# Side-chain replacements in a minibinder against ribosomal protein uL11

The target is large ribosomal subunit protein uL11 from Opisthokonta: WPPQLYLRCTGGEVGATSALAPKIGPLGLSPKKVGDDIAKATGDWKGLRITVKLTIQNRQAQIEVVPSASALIIKALKEPPRDRKKQKNIKHSGNITFDEIVNIARQMRHRSLARELSGTIKEILGTAQSVGCNVDGRHPHDIIDDINSGAVECPA

The starting design is a helical minibinder of 83 residues: GSREELERAKELLRRNITSEEVNDLLGYVASAEDEDVEELLRFARSIIEESRNRRVREAAKLAMRRIIFHLPQFREEFEEAAR

A model of the two together, with the target as the first chain:
Amino acid sequence: WPPQLYLRCTGGEVGATSALAPKIGPLGLSPKKVGDDIAKATGDWKGLRITVKLTIQNRQAQIEVVPSASALIIKALKEPPRDRKKQKNIKHSGNITFDEIVNIARQMRHRSLARELSGTIKEILGTAQSVGCNVDGRHPHDIIDDINSGAVECPA
Amino acid sequence: GSREELERAKELLRRNITSEEVNDLLGYVASAEDEDVEELLRFARSIIEESRNRRVREAAKLAMRRIIFHLPQFREEFEEAAR
């Protein structure tokens, strides 16, 4: 089975070869070429911290973007990339719809250990709270409470 | 992700971390380096294996499940403990 390696990077940036070299050099890959390929593959995610998955076969790397829940939420907010002067989380003050939350949950369902989609939806709402955005104009924890009480019915 | 934030995250895990605190922890994890996240996950696993307080163990599992959902590169190593 082909070796797989996950790397975190900022989308659209040419990766620092010094950060890549220890991870991919022993696998017989050029850090410069892989870094350039990652920058090309992550262009749609410019400025966001994202994960890429490298599948290595025949001394070649296939690159797949593995967006985090936070990256999907931030992209749905349609905000420009934020300044990273500090190591802290960037807070986003925007709003997304509950339907967008459900769509993100469906995209990520296979990654969730939740038994039902409603559990995955709550995981995405928790991430929205961490990002700092509202959902349908409400604080995400209020929607989580309504799901738990049955006041909001989640699709299957 | 500073070293101070990592130690604060560990301290939250030592005491019955709340769901709101797990959400705050995810903010740290989103920006932290993989090496620091791995250290945090290993610490959470040690709590799950060693703590005598069931509530603390279950809260650490919740935190771990949320982290590996966010960062799937850690799922294979930590999924068993998070279950």
């Amino acid at each position: 089975w082909p070796p797989q390696l996950y790397l975190r990077c900022t989308g659209g940036e040419v990766g620092a070869t010094s950060a890549l070299a220890p991870k991919i050099g022993p696998l017989g890959l050029s850090p410069k070429k892989v870094g350039d390929d990652i920058a090309k593959a992550t262009g749609d995610w410019k400025g966001l911290r994202i994960t890429v998955k490298l599948t290595i076969q025949n001394r070649q790397a296939q690159i797949e973007v593995v967006p985090s829940a936070s990256a999907l939420i931030i992209k749905a907010l349609k905000e420009p990339p934020r300044d990273r002067k500090k190591q802290k989380n960037i807070k986003h003050s925007g709003n997304i719809t509950f339907d967008e939350i459900v769509n993100i949950a469906r995209q990520m369902r296979h990654r969730s250990l939740a038994r039902e989609l409603s559990g995955t939806i709550k995981e995405i709402l928790g991430t929205a709270q961490s990002v700092g955005c509202n959902v349908d104009g409400r604080h995400p924890h209020d929607i989580i409470d309504d799901i738990n009480s049955g006041a909001v019915e989640c699709p299957a | 992700g500073s070293r101070e934030e990592l130690e604060r995250a560990k301290e939250l895990l030592r005491r019955n971390i709340t769901s709101e605190e797990v959400n705050d922890l995810l903010g740290y994890v989103a920006s932290a380096e993989d090496e620091d996240v791995e250290e945090l996950l290993r610490f959470a696993r040690s709590i799950i294996e060693e703590s005598r307080n069931r509530r603390v163990r279950e809260a650490a599992k919740l935190a771990m499940r949320r982290i590996i959902f966010h960062l799937p590169q850690f799922r294979e190593e930590f999924e068993e403990a998070a279950r």

The site spans a strand surface bearing target Tyr6, Arg8 and Arg49, the segment from Val66 to Ser70, and a largely helical region from Met108 to His141. Initially, binder Phe69 lies among target Met108, Arg111, Ser112, Thr120, Glu123 and Ile124, while binder Asp34 and the nearby backbone engage target Arg8.

All structures and effects on binding are computed predictions, not measurements. Each candidate carries replacements in the binder and is compared with the template, the best design up to that point.

1. Replacing histidine 70 with glutamate has a large positive predicted effect. The histidine, in helix 4, only grazes the target, whereas glutamate hydrogen-bonds to target Ser68 and Ser70 and to the backbone of Ala69 and Ser70. Hydroxyls and backbone amides are good donors for a carboxylate, which probably explains the gain. This candidate becomes the template.

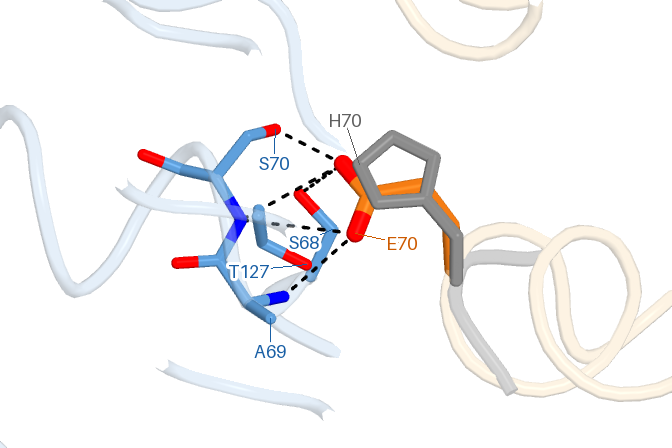
Histidine 70 to glutamate beside target Ser68, Ala69, Ser70 and Thr127, with the old side chain gray, the new one orange and target residues blue. Only one of the repeated predictions is pictured each time, with dashes for its possible hydrogen bonds; a bond that most other predictions lack is treated as absent in the text.

2. Alanine 30 to glycine, phenylalanine 69 to glutamate and arginine 83 to glutamine together come out far behind in the prediction. No reliable bound arrangement emerges. Putting a charge in place of the enclosed Phe69 ring, near target Met108 and Ile124, is a likely cause, although glycine may also loosen the backbone that bonds to target Arg8 and Arg49. Binder Arg83 has little contact to lose.

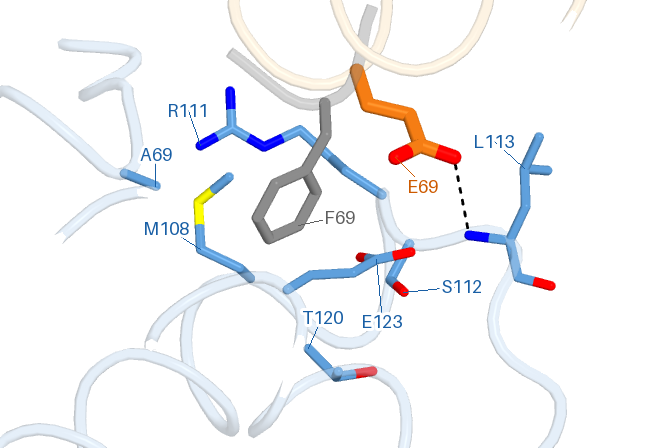
Phenylalanine 69 to glutamate among target Met108, Arg111, Ser112, Thr120 and Glu123.

3. The candidate with glutamate 33 to aspartate, leucine 71 to methionine and arginine 75 to methionine underperforms in silico. Binder positions 33 and 71 meet target Arg8 much as before. Binder Arg75, however, lies against target Arg111 and hydrogen-bonds to its backbone. Methionine cannot donate that bond and scarcely reaches the residue, making this the most plausible loss.

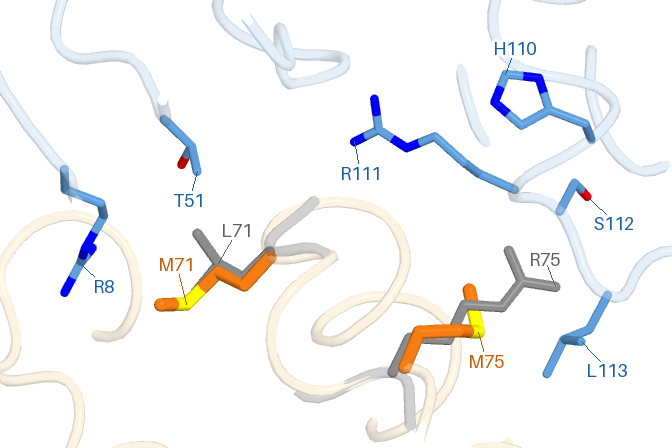
Arginine 75 to methionine and leucine 71 to methionine, with target Arg8, Thr51 and Arg111.

4. Glutamate 20 to arginine with glutamate 70 to glutamine is expected to hurt. Binder Arg20 gains bonds to target Gln129, His139 and His141, but Gln70 trades the network at target Ser68 to Ser70 for a hydrogen bond to Thr127. The neutral amide appears a poor substitute for the carboxylate, though neither replacement is isolated here.

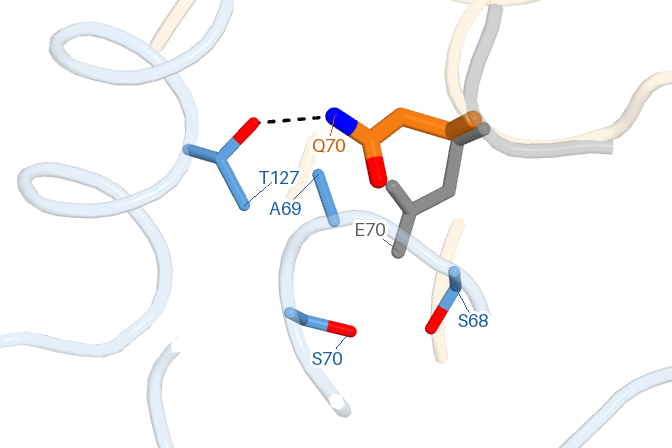
Glutamate 70 to glutamine beside target Ser68, Ala69, Ser70 and Thr127.

5. Combining glutamate 70 to tryptophan, leucine 71 to asparagine and arginine 75 to glutamate gives a candidate far inferior by the score. Its placement is uncertain, so only the old contacts offer clues. The replacements remove the carboxylate facing the target serines, the nonpolar group against target Arg8 and the donor to the target Arg111 backbone. Any of these could contribute.

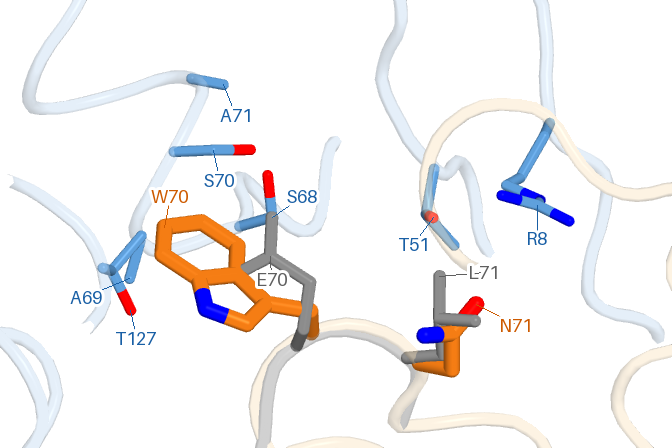
Glutamate 70 to tryptophan and leucine 71 to asparagine, overlaid on the template's pose near target Arg8, Ser68 and Ser70.

6. For glutamate 70 to methionine alone, the predicted effect is strongly negative. The complex can no longer be modelled with confidence. Methionine is flexible and of similar length, yet cannot reproduce the bonds to target Ser68, Ala69 and Ser70, suggesting that this position needs polar chemistry more than bulk.

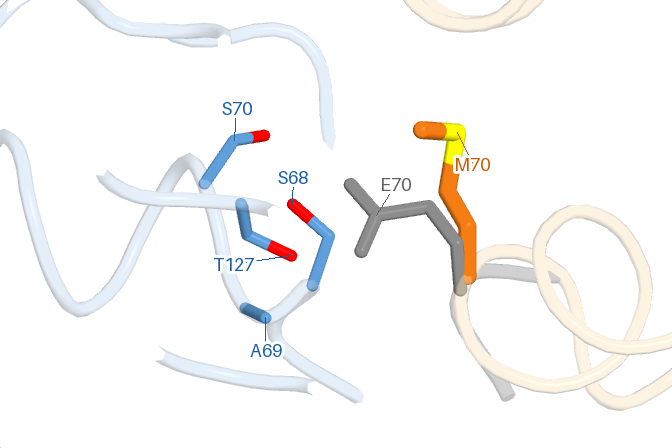
Glutamate 70 to methionine beside target Ser68, Ala69, Ser70 and Thr127.

7. Arginine 15 to glycine, alanine 30 to arginine and glutamate 79 to isoleucine come out ahead in the prediction. Binder Arg30 keeps a backbone bond to target Arg8, loses the one to Arg49, and now lies against target Ser70 and hydrogen-bonds to Ser130. This added reach may be responsible, since binder position 15 makes no steady contact and position 79 rests on target Leu113 either way, although isoleucine may suit that nonpolar neighbour better. All three replacements enter the template.

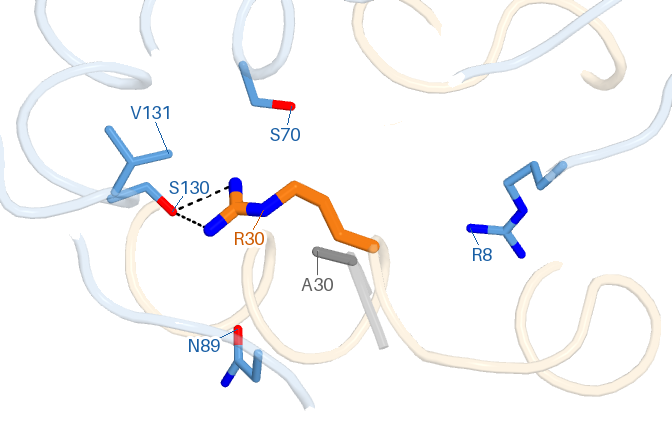
Alanine 30 to arginine near target Arg8, Ser70, Ser130 and Val131.

8. Glutamate 20 to arginine, now on its own, leaves the prediction essentially unchanged. Arginine adds a backbone bond with target Gln129 and packing on His141, while binder Asn23 loses its contacts with target Ser130, so gains and losses may cancel. The template is retained. This tolerance points to Gln70 as the likelier liability in candidate 4.

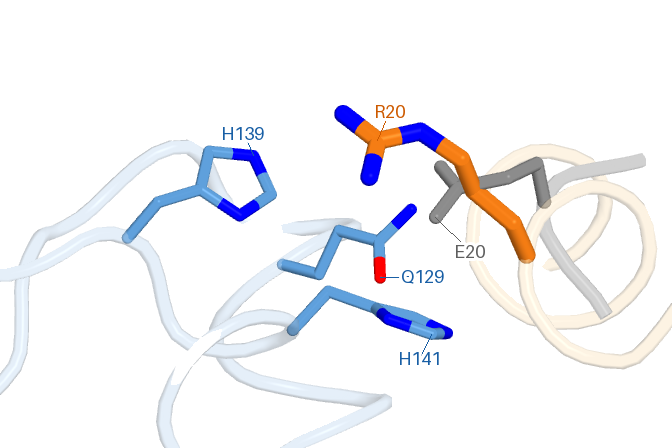
Glutamate 20 to arginine near target Gln129, His139 and His141.

9. Arginine 30 to isoleucine with serine 46 to glutamate outperforms the template in silico. Isoleucine gives up the hydrogen bond to target Ser130 but preserves the Arg8 backbone bond and the packing on Ser70. Elsewhere, binder Leu26 meets target Thr127, and binder Glu20 bonds to target His141. A compact nonpolar side chain may let helix 2 settle better, though an indirect contribution from binder Glu46, which has no steady target contact, remains possible. Both replacements are carried forward.

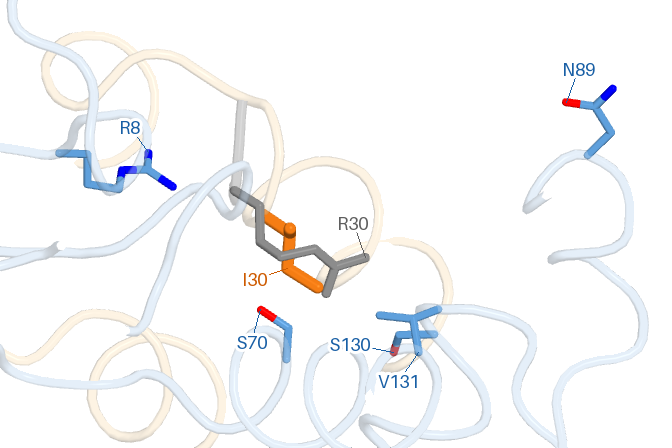
Arginine 30 to isoleucine near target Arg8, Ser70, Ser130 and Val131.

10. Asparagine 23 to arginine, serine 31 to glutamate and alanine 32 to glutamine are expected to hurt considerably. Binder Arg23 keeps bonds to target Gln129 and Ser130 but leaves Gly126, and binder Glu31 exchanges a backbone bond to target Arg49 for a salt bridge with Arg84. Position 32 keeps its backbone bond. Since binder Leu26 also parts from target Thr127, the longer side chains may unseat helix 2.

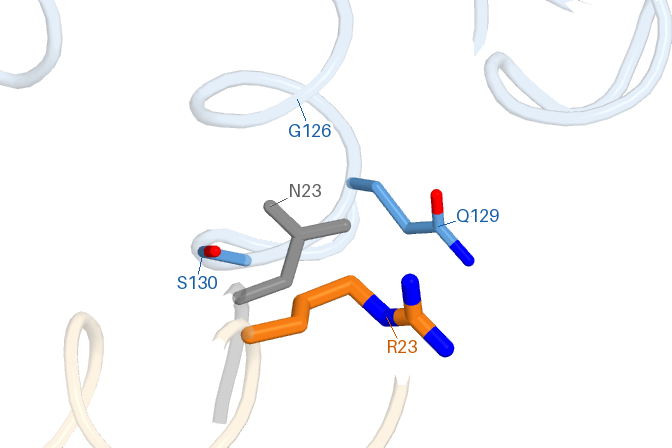
Asparagine 23 to arginine beside target Gly126, Gln129 and Ser130.

11. With serine 31 to aspartate and arginine 66 to methionine, the candidate is inferior by the score. Binder Asp31 loses the backbone bond to target Arg49. Binder Met66 still lies on target Glu123 and Gly126, but offers no positive charge to complement the glutamate. Either could matter, as could the accompanying loss of bonds from binder Glu20.

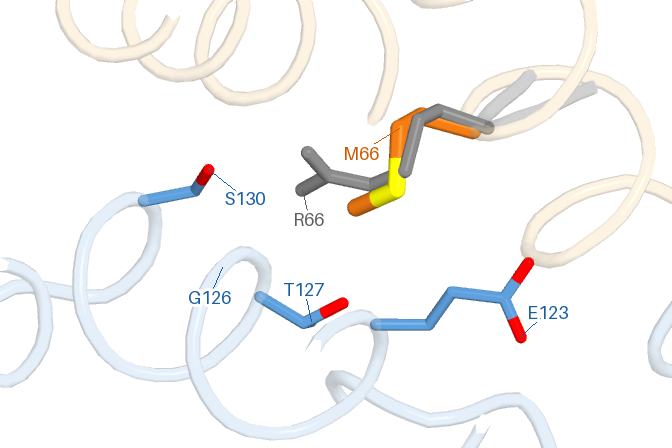
Arginine 66 to methionine beside target Glu123, Gly126 and Thr127.

12. Asparagine 23 to tyrosine, leucine 26 to tyrosine and proline 72 to aspartate fall far behind in the prediction. The tyrosines hydrogen-bond to target Gln129 and Thr127, respectively, and the aspartate forms a salt bridge with target Arg111. However, binder positions 23 and 66 both leave target Gly126, and binder Glu20 loses its bonds. Glycine allows helices to approach closely, and bulky rings may obstruct that approach.

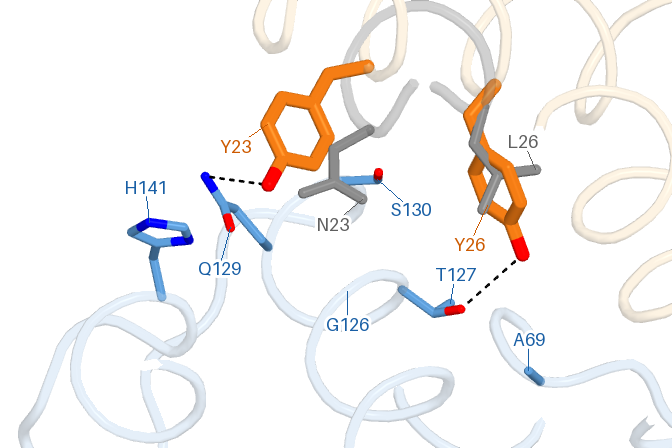
Asparagine 23 to tyrosine and leucine 26 to tyrosine, with target Gly126, Thr127, Gln129 and Ser130.

13. Glutamate 20 to leucine with alanine 32 to isoleucine is about level in silico, and the template stands. Leucine packs against target His141 in place of hydrogen bonds to that residue and Gln129, so those bonds seem dispensable. Binder position 32 still holds target Arg8 through a backbone bond, available with either side chain.

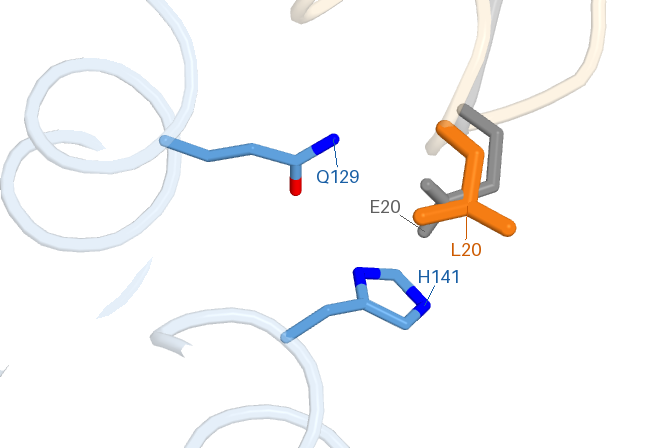
Glutamate 20 to leucine near target Gln129 and His141.

14. Isoleucine 30 to threonine, glutamine 73 to methionine and alanine 82 to glutamate have a large negative predicted effect. The smaller, more polar threonine no longer reaches target Ser70, and helix 2 also loses contacts with target Thr127 and Arg49. Binder Met73 extends its packing from target Tyr6 to Arg8 and Thr51, while position 82 gives up only a marginal contact. Position 30 is thus the leading suspect, without being isolated.

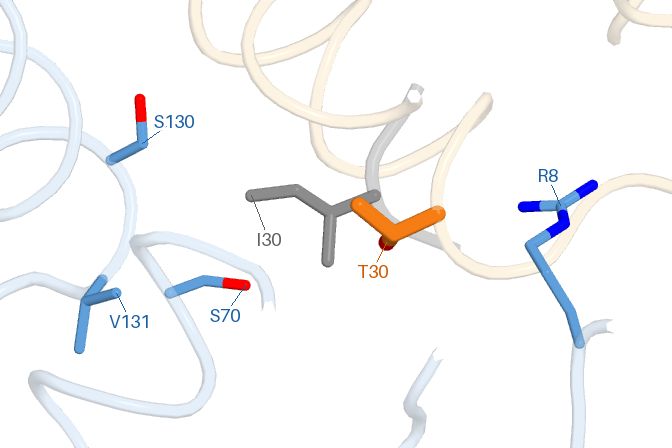
Isoleucine 30 to threonine near target Arg8, Ser70, Ser130 and Val131.

15. Glutamate 20 to threonine and proline 72 to aspartate make no appreciable predicted difference and are not adopted. Threonine forfeits the bonds to target Gln129 and His141, while aspartate preserves packing on target Val66 and Arg111 and adds a salt bridge to the latter. The effects may be small or offsetting, and they suggest that the tyrosines are the main burden in candidate 12.

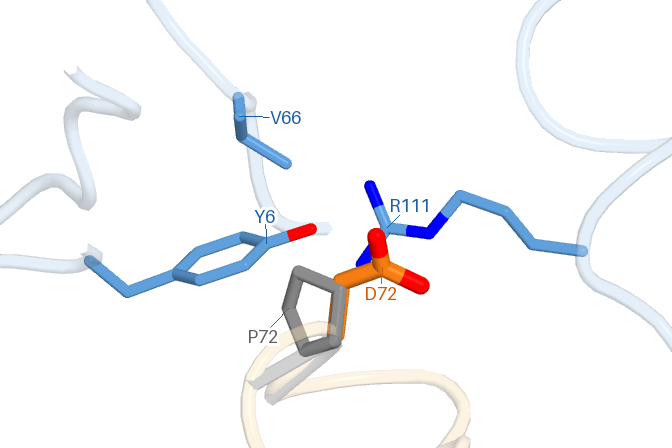
Proline 72 to aspartate beside target Tyr6, Val66 and Arg111.

16. Pairing glutamate 20 to aspartate with phenylalanine 69 to tryptophan underperforms severely in silico. Tryptophan retains the phenylalanine's neighbours and adds a bond to the target Arg111 backbone. Yet binder Glu70 loses its bond to target Ala69, and binder Pro72 leaves target Arg111. Binder Asp20 no longer bonds to target His141, but given that position's tolerance, crowding by the larger ring seems the better explanation.

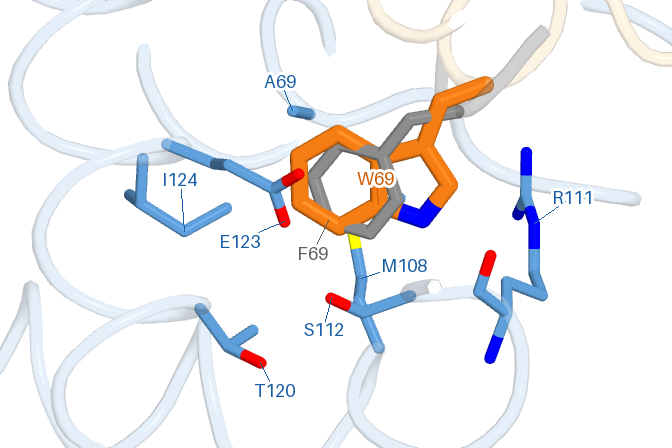
Phenylalanine 69 to tryptophan among target Met108, Arg111, Thr120, Glu123 and Ile124.

17. Glutamate 20 to glutamine, glycine 27 to asparagine and isoleucine 30 to valine are together far inferior by the score. Binder Gln20 keeps only the bond to target Gln129, Asn27 gains bonds to target Ser130, and Val30 falls short of target Ser70. Helix 2 also loses contacts with target Gly126, Thr127 and Arg49. The resemblance to candidate 14 suggests that length matters at position 30, although added bulk at position 27 could also displace the helix.

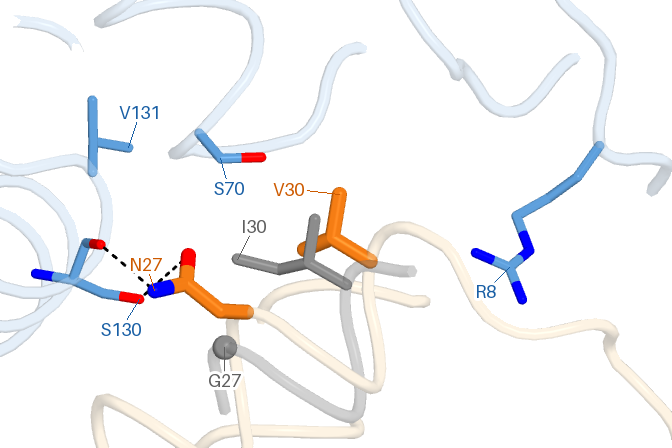
Isoleucine 30 to valine and glycine 27 to asparagine, with target Arg8, Ser70, Ser130 and Val131.

The best design overall is candidate 9, which has a confidently modelled interface and comes out far ahead of the start in the prediction. It carries arginine 15 to glycine, alanine 30 to isoleucine, serine 46 to glutamate, histidine 70 to glutamate and glutamate 79 to isoleucine.

Its sequence is: GSREELERAKELLRGNITSEEVNDLLGYVISAEDEDVEELLRFAREIIEESRNRRVREAAKLAMRRIIFELPQFREEFIEAAR

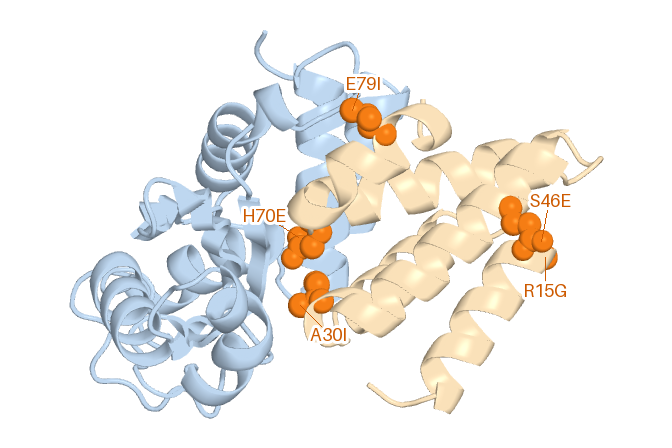
The whole final complex, with the target pale blue, the binder pale orange and side chains that differ from the start as orange spheres.

The predictions favor a binder centred on adjacent residues of helix 4: a phenylalanine at 69, fitted between target Met108, Arg111 and Ile124, and a glutamate at 70, accepting hydrogen bonds from target Ser68 to Ser70. The glutamate is supported by single replacements, whereas the other preferences are inferred from combinations. These include isoleucine at binder position 30 to reach target Ser70, modest side chains at binder positions 23, 26 and 27, backbone bonds from positions 30 to 32 to target Arg8 and Arg49, and arginine at 75 to bond to the target Arg111 backbone. Binder position 20 accepts varied chemistry.

The same predictions argue against charge or a larger ring at binder position 69, an uncharged residue at 70, shortening at 30, acidic residues at 31, and added bulk where helix 2 meets the target. An extra hydrogen bond or salt bridge is not expected to help when it comes at the cost of the surrounding fit.